Scientist: One glycine stands out in this site on SarZ, an HTH-type transcriptional regulator: having no side chain, it leaves room on a helix among bulkier neighbours. Facing it is a 78-residue minibinder with two helices.

The target sequence is: MIQHSIFREVDNLSRHINNIYENIFKKYHLHRGQFIFISRIVENQNINLKDLARITRADKTTVTKAVQKLEENQYITKHIDATDNRITHLHPTELCIELYNKVISEKNKFLEAVLKDFPTAEVASYIQMTKNLNNYLDKVIGEHST

The starting binder is: SEERRRRERAIRELDAAFRRVREAYEIIFDTLGDLYDESGGDEKLKERLSAAIASLGEAYSEAEDNYHIRLWVLGVDQ

Predicted structure:
């Protein structure tokens, strides 16, 4: 019997949440991979192509094609660095930011709907416990990464 | 077309590769979890196993993100 239940339950919950997110992506005519790229650009102000490749773990060809797709959809604009013309920065458009916020709002609405059948105190406790667990795991990873 | 067939082959190879990654992840995750549960009062071993489980989860999450990005870039609209 597997009894590492907290790790198992968190993993199972994440898998369930991701499956539900696929339905949200379909509603907005998005791919999960597309939204991952959009999220990185929205969340990392003025990101350049090299850093985008690094944080997405994607090779140069993949990043170039992804950026081209996003530009064709008018989700991003390219900006050449003022001091080094080998550097390209990416900015999300208003359309992209609106889309990102709508998707995040849909995710939050789903979670609220799921949690409404639980007592408010239990939900608050679960949220705090999950935050504490994430903070602990960040420390543990950091202490053993060196 | 030849381009379409090449892309379809790339998608199949990517799917097969990621399926192997997921299978390996699940085996390693379960094994580390079993060792964690069986570690008794050895707090040092529990801490090291917790770090390994957390690190494995982060690596898998990054691989899964990369997989979905590459699927999208290859033009998978299904």
């Amino acid at each position: 019997m597997i009894q590492h239940s907290i790790f198992r339950e968190v993993d199972n919950l994440s898998r369930h949440i991701n499956n539900i997110y696929e339905n949200i992506f379909k509603k907005y005519h998005l791919h999960r991979g597309q939204f991952i790229f959009i999220s990185r650009i929205v969340e990392n102000q003025n990101i350049n192509l090299k850093d985008l490749a690094r944080i997405t773990r994607a090779d140069k060809t993949t990043v170039t094609k992804a950026v081209q797709k996003l530009e064709e959809n008018q989700y991003i604009t390219k900006h050449i660095d003022a001091t080094d013309n080998r550097i390209t920065h990416l900015h999300p458009t208003e359309l992209c930011i609106e889309l990102y916020n709508k998707v995040i709002s849909e995710k939050n609405k789903f979670l609220e709907a799921v949690l409404k059948d639980f007592p408010t105190a239990e939900v608050a406790s679960y949220i705090q416990m999950t935050k504490n667990l994430n903070n602990y795991l960040d420390k543990v990873i950091g202490e053993h990464s060196t | 077309s030849e381009e379409r067939r090449r892309r379809e082959r790339a998608i199949r190879e990517l799917d097969a590769a990621f399926r192997r990654v997921r299978e390996a992840y699940e085996i390693i995750f379960d094994t580390l979890g079993d060792l964690y549960d069986e570690s008794g009062g050895d707090e040092k071993l529990k801490e090291r196993l917790s770090a390994a489980i957390a690190s494995l989860g982060e690596a898998y999450s990054e691989a899964e993100d990369n997989y979905h990005i590459r699927l999208w870039v290859l033009g998978v609209d299904q």

How are mutations to the binder judged?

Colleague: All structures and effects here are computed from a model of the interface, not measured. Each trial is compared with the working design, the best so far, and only improvements are carried forward.

Scientist: What does Asp37 to Glu do?

Colleague: Predicted binding is unchanged, so Asp stays. On the binder's first helix, the longer acid trades contact with target Gln3 for contact with Ser5, apparently an even exchange.

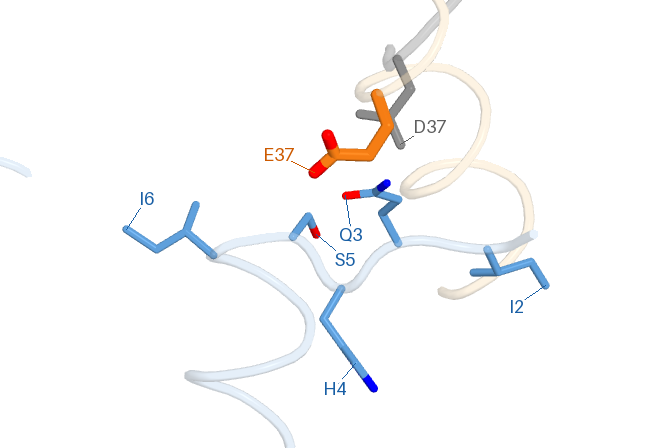
Binder Asp37 to Glu near target Gln3 and Ser5, with the old side chain gray, the new one orange and target residues blue. Only one of the repeated predictions is pictured each time, with dashes for its possible hydrogen bonds; the text follows the consensus of the predictions, so the two can differ.

Scientist: What about Ser50 to Ile with Glu62 to Arg?

Colleague: The pair is predicted to improve binding, and both join the working design. On the second helix, Ser50 grazes target Phe7 and Val140, while Ile grazes Tyr136 and Leu137, a nonpolar setting that may suit it. Arg62 still lies against target Arg57, but replaces a salt bridge with neighbouring positive charges. Elsewhere, binder Arg70 gains a salt bridge to target Asp59, and binder Ile69 loses target Thr56. Neither mutation can be credited alone.

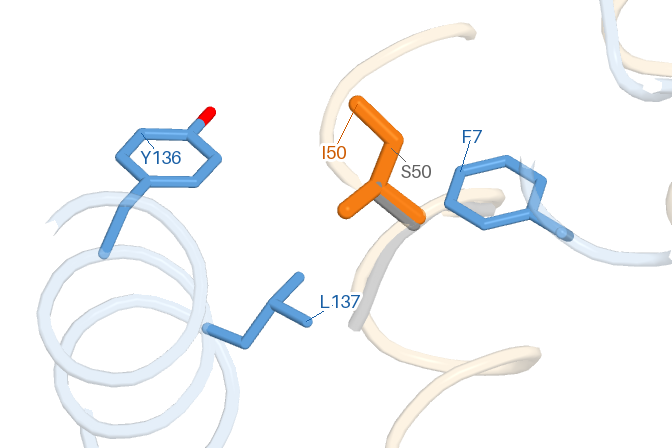
Binder Ser50 to Ile, with target Phe7, Tyr136 and Leu137.

Scientist: And Tyr36 to Phe?

Colleague: It is predicted to be harmless, but isn't kept. Either ring only brushes the target's N-terminal residues, so the hydroxyl seems dispensable.

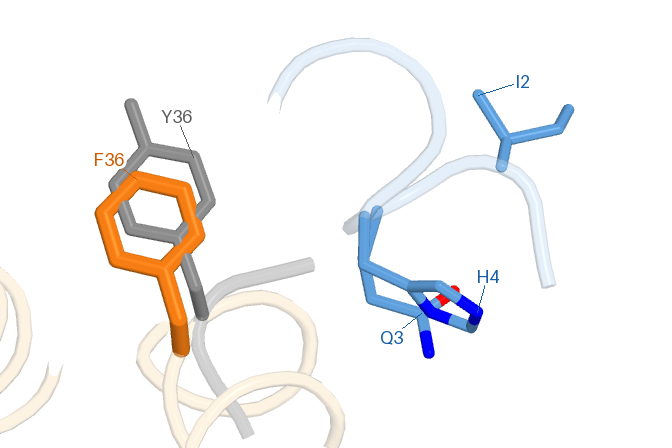
Binder Tyr36 to Phe, with target Ile2, Gln3 and His4.

Scientist: How do Glu26 to Tyr and His68 to Trp fare?

Colleague: Predicted binding is reduced, and both are dropped. Position 26 exchanges its salt bridge to target Arg15 for hydrogen bonds to Asp11 and Arg15. Trp68 rests against target Arg32 and Ile36 without histidine's hydrogen bond to Arg32, and binder Glu64 loses its packing against that arginine. The larger ring may fit poorly, but either mutation could be responsible.

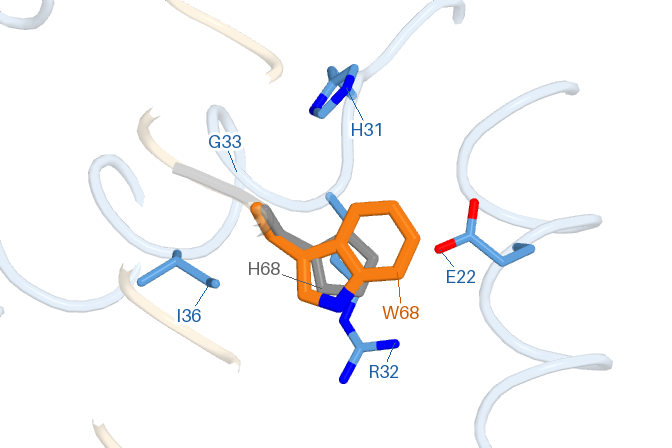
Binder His68 to Trp, with target Arg32 and Ile36.

Scientist: What happens with Arg62 to Phe and His68 to Phe?

Colleague: Predicted binding is unchanged, as is the working design. Phe62 lies against target Arg57 without the charge repulsion. Phe68 stays against target Arg32, though the hydrogen bond and binder Glu64's packing there are lost. The effects may be small, or may cancel.

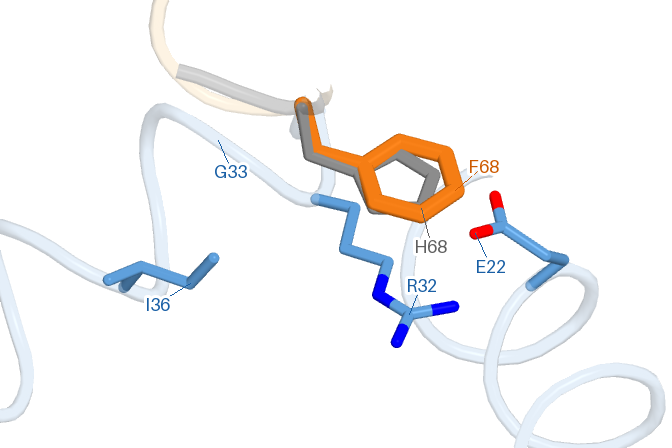
Binder His68 to Phe, with target Glu22, Arg32 and Ile36.

Scientist: And Glu47 to Phe with Glu58 to Ala?

Colleague: They are predicted to be harmless, and neither is retained. Phe47 keeps contact with target Val140 and removes a negative charge near target Glu143. Ala58 gives up only a glancing contact with target Ile141. Neither acid appears essential.

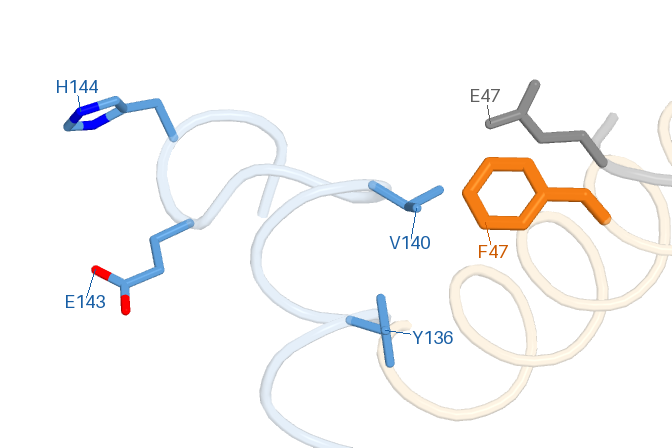
Binder Glu47 to Phe, with target Val140, Glu143 and His144.

Scientist: What about Asp37 to Tyr with Trp72 to Thr?

Colleague: That design is predicted to bind far more weakly and is discarded. Beforehand, Asp37 hydrogen-bonds to target His4, and Trp72 nestles among target His31, Gly33, Gln34, Ala66, Lys69 and Leu70. Afterwards the binder cannot be placed reliably, so its new contacts are unknown. Losing the large ring is a plausible cause, though this trial doesn't isolate it.

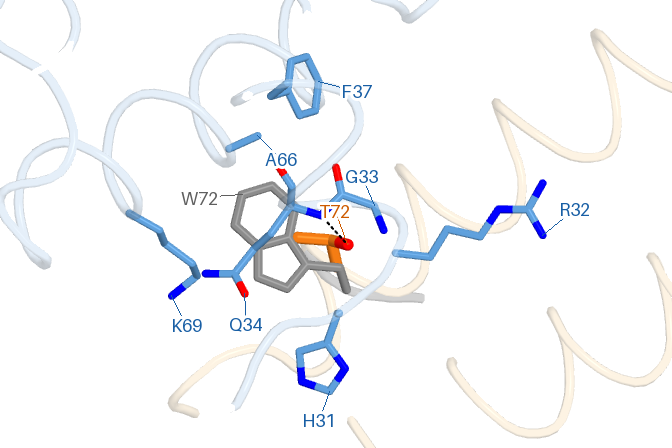
Binder Trp72 to Thr, with target His31, Gly33, Gln34 and Ala66.

Scientist: And Phe29 to Asp with Trp72 to Glu?

Colleague: Predicted binding is greatly reduced, so both are rejected. Again, the modelled arrangement is too uncertain to read. Phe29 normally lies against target Phe7 and Arg8, so both mutations replace packed rings with acids. Burying a charge is generally costly, but the blame can't be divided here.

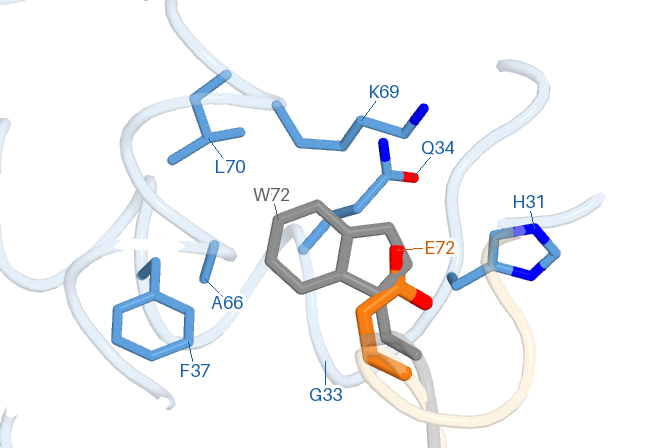
Binder Trp72 to Glu, with target Gly33, Phe37, Ala66 and Leu70.

Scientist: What does Glu26 to Lys do?

Colleague: It is predicted to be harmless, and Glu stays. The salt bridge to target Arg15 disappears, and Lys finds no lasting partner. That bridge seems to add little, perhaps because water competes for the charges. Its loss alone therefore probably doesn't explain the Tyr26 and Trp68 result.

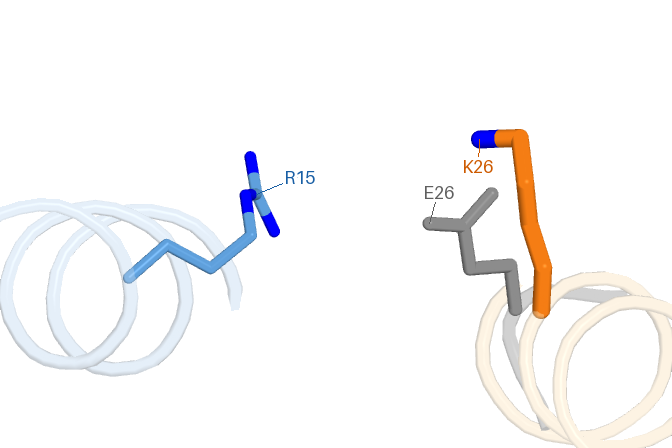
Binder Glu26 to Lys, with target Arg15.

Scientist: How about Arg62 to Trp with His68 to Tyr?

Colleague: Predicted binding is unchanged, and the pair is set aside. Trp62 leans on target Arg57 and Tyr68 on target Arg32, which loses its hydrogen bond to position 68 and its packing with binder Glu64. As with the phenylalanines, these rings are tolerated together without a gain.

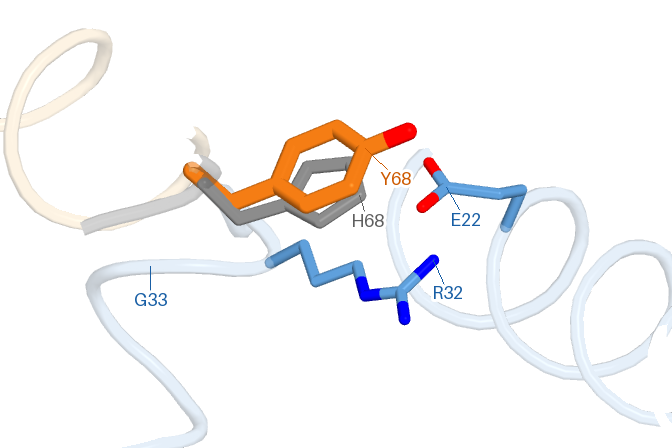
Binder His68 to Tyr, with target Glu22, Arg32 and Gly33.

Scientist: And Arg22 to Gln?

Colleague: This leaves predicted binding unchanged, so Arg remains. Neither side chain makes a persistent contact with the target, which probably explains the indifference.

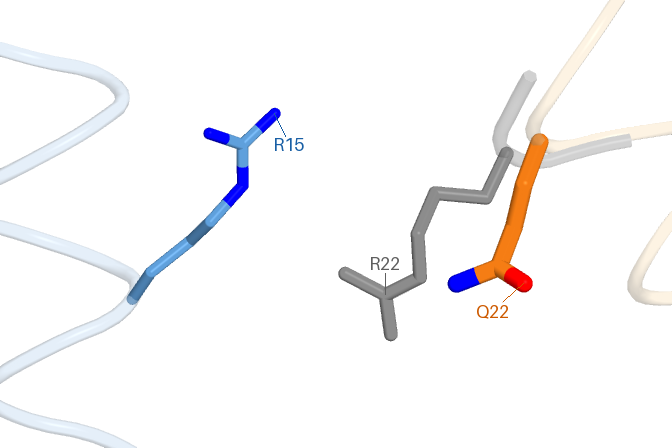
Binder Arg22 to Gln, with target Arg15.

Scientist: What comes of Tyr25 to Phe with Glu64 to Lys?

Colleague: They are predicted to impair binding and aren't kept. Phe25 lacks the hydroxyl that hydrogen-bonds to target Asp11. Lys64 reverses the charge that pairs with target Arg32 and merely skims Asn18. Binder Glu26 also loses target Arg15, and binder Phe29 loses target Phe7 and Arg8. Either lost polar pairing, or this wider loosening, could account for the result.

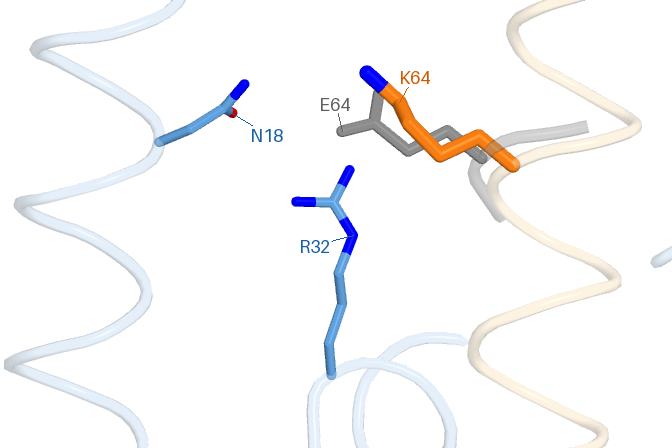
Binder Glu64 to Lys, with target Asn18 and Arg32.

Scientist: And Ile69 to Met?

Colleague: This variant is predicted to bind more tightly and becomes the working design. Ile contacts target Ile36 and Phe37, and Met keeps those while reaching Gly33, Thr56 and Ala58. Its longer, flexible, unbranched side chain probably fills the largely nonpolar hollow better. Binder Trp72 also gains a backbone hydrogen bond to target Lys69.

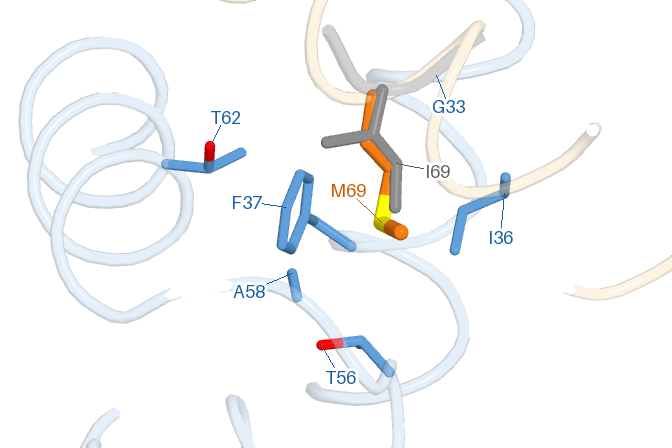
Binder Ile69 to Met, with target Gly33, Ile36, Phe37, Thr56 and Ala58.

Scientist: What about Phe29 to Lys with Asp77 to Glu?

Colleague: Together they are predicted to be harmless, but aren't adopted. Lys29 trades ring contacts with target Phe7 and Arg8 for a salt bridge to Asp11, close to the target's positive Arg15. Glu77, in the binder's tail, loses target His31, and binder Asp30 loses its bridge to target Arg8. The new charge pair may compensate, so position 29 need not be aromatic.

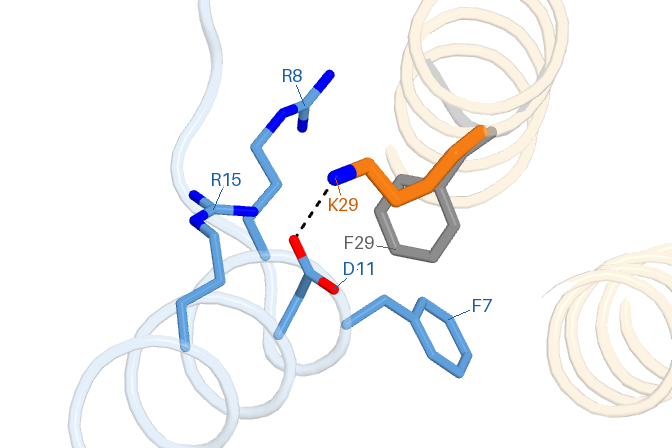
Binder Phe29 to Lys, with target Phe7, Arg8, Asp11 and Arg15.

Scientist: What does Trp72 to Leu do?

Colleague: It is predicted to be very harmful, so Trp stays. Leu still meets target Gly33, Gln34, Phe37 and Ala66, but no longer reaches His31, Lys69 or Leu70, and the backbone hydrogen bond goes. This mutation isolates position 72. A nonpolar side chain alone seems insufficient, and the pocket probably needs tryptophan's breadth, which also fits the Thr and Glu trials.

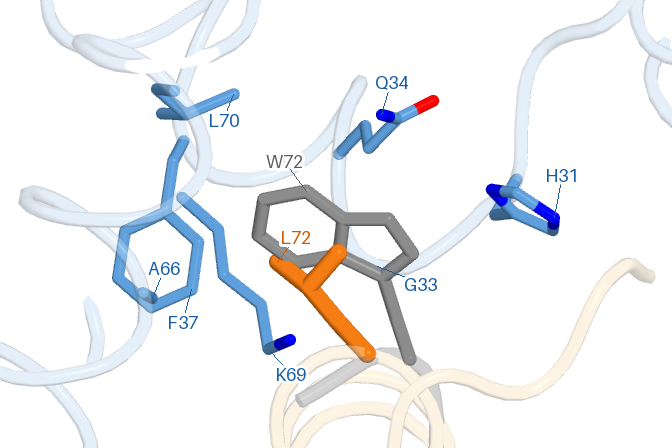
Binder Trp72 to Leu, with target His31, Phe37, Lys69 and Leu70.

Scientist: And Asp30 to Glu with Gly75 to Ala?

Colleague: Predicted binding is unchanged, and neither carries forward. Either acid at position 30 pairs with target Arg8. Gly75 only grazes target Lys69, and Ala finds no regular partner. Binder Asp77 gains a bridge to target Lys65 while binder Trp72 loses its backbone hydrogen bond, shifts that may balance.

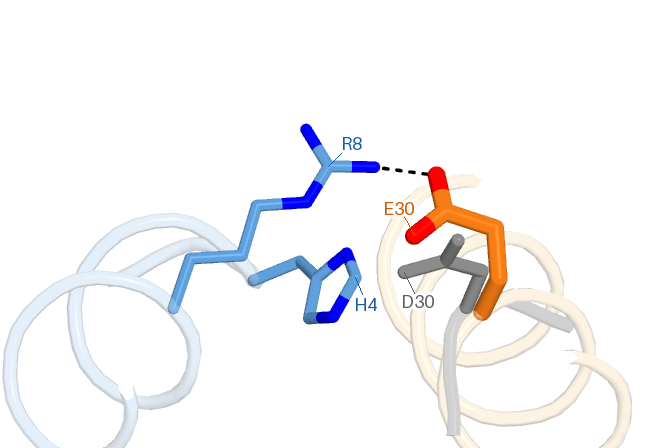
Binder Asp30 to Glu, with target His4 and Arg8.

Scientist: How do Arg22 to Tyr and Ile53 to Leu fare?

Colleague: They are predicted to be harmless, leaving the working design as it is. Tyr22 settles against target Arg15, which Arg22 only brushes, and Leu53 covers target Phe7 much as Ile does. The added contact brings no evident net benefit.

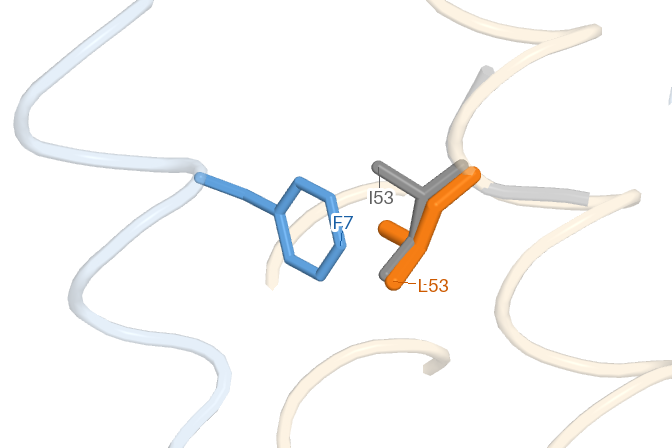
Binder Ile53 to Leu, with target Phe7.

Scientist: What about Tyr36 to Phe with Ala51 to Trp?

Colleague: Predicted binding holds steady, and the pair isn't kept. Either ring at position 36 touches target Phe7, while Trp51 meets the same target Val140 and His144 as Ala. Its extra bulk finds no new partners.

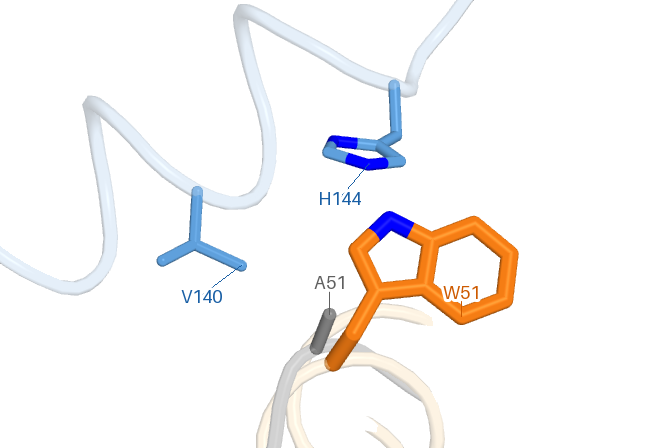
Binder Ala51 to Trp, with target Val140 and His144.

Scientist: And the binder's Gly33 to Val with Gly75 to Met?

Colleague: The pair is predicted to be helpful and enters the working design. Val33 rests against target Phe7 and Arg8, where glycine has no stable contact. Position 75 goes from skimming target Lys69 to lying against His31. Binder Asp77 gains a bridge to target Lys65, though binder Trp72 loses its backbone hydrogen bond. Replacing glycines may both fill gaps and steady the helices, but the separate contributions are unknown.

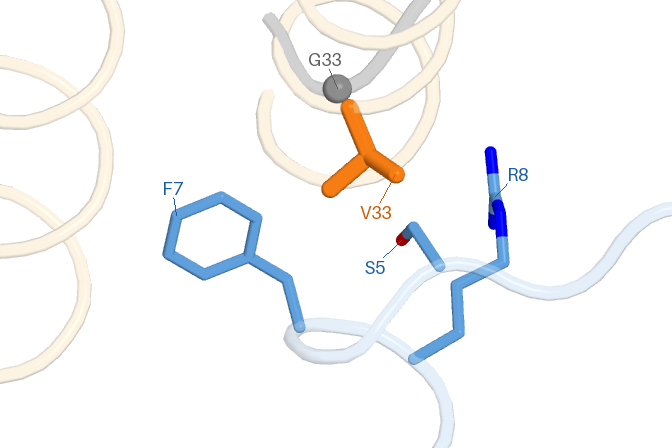
Binder Gly33 to Val, with target Ser5, Phe7 and Arg8.

Scientist: Which design is best overall?

Colleague: The one combining Gly33 to Val, Ser50 to Ile, Glu62 to Arg, Ile69 to Met and Gly75 to Met. It is predicted to bind far more tightly than the starting binder, with a confidently modelled interface.

Its sequence is: SEERRRRERAIRELDAAFRRVREAYEIIFDTLVDLYDESGGDEKLKERLIAAIASLGEAYSRAEDNYHMRLWVLMVDQ

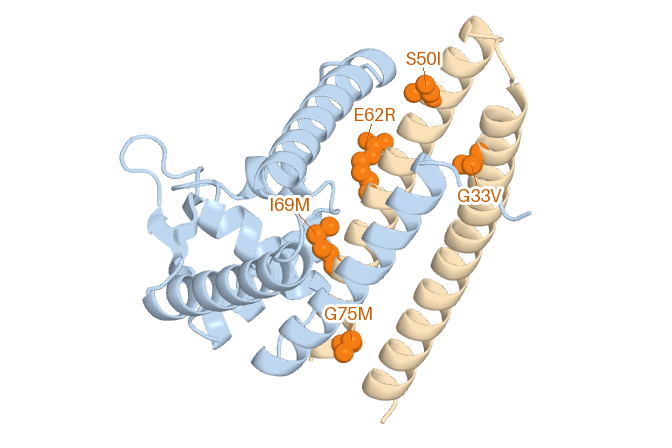
The final complex, with the target pale blue, the binder pale orange and side chains that differ from the start as orange spheres.

Scientist: So what does this target want from a binder?

Colleague: The predictions most clearly favor filling the space around target Gly33 and Phe37, with a broad tryptophan at binder position 72 and a flexible methionine at 69. At a second patch, binder Phe29, Val33, Tyr36 and Ile53 surround target Phe7, while binder Asp30 and Asp34 pair with target Arg8. Several substitutions are tolerated there. Val33 with Met75, and Ile50 with Arg62, are favored as pairs.

The predictions argue strongly against a smaller side chain at binder position 72. More tentatively, since the mutations come in pairs, they favor keeping binder Tyr25 and the acid at 64 facing target Arg32, and avoiding Tyr26 combined with Trp68. Extra aromatic bulk at binder positions 22, 47, 51 and 62 shows no gain in the combinations tried, so size seems to pay only where the target has a space to fill.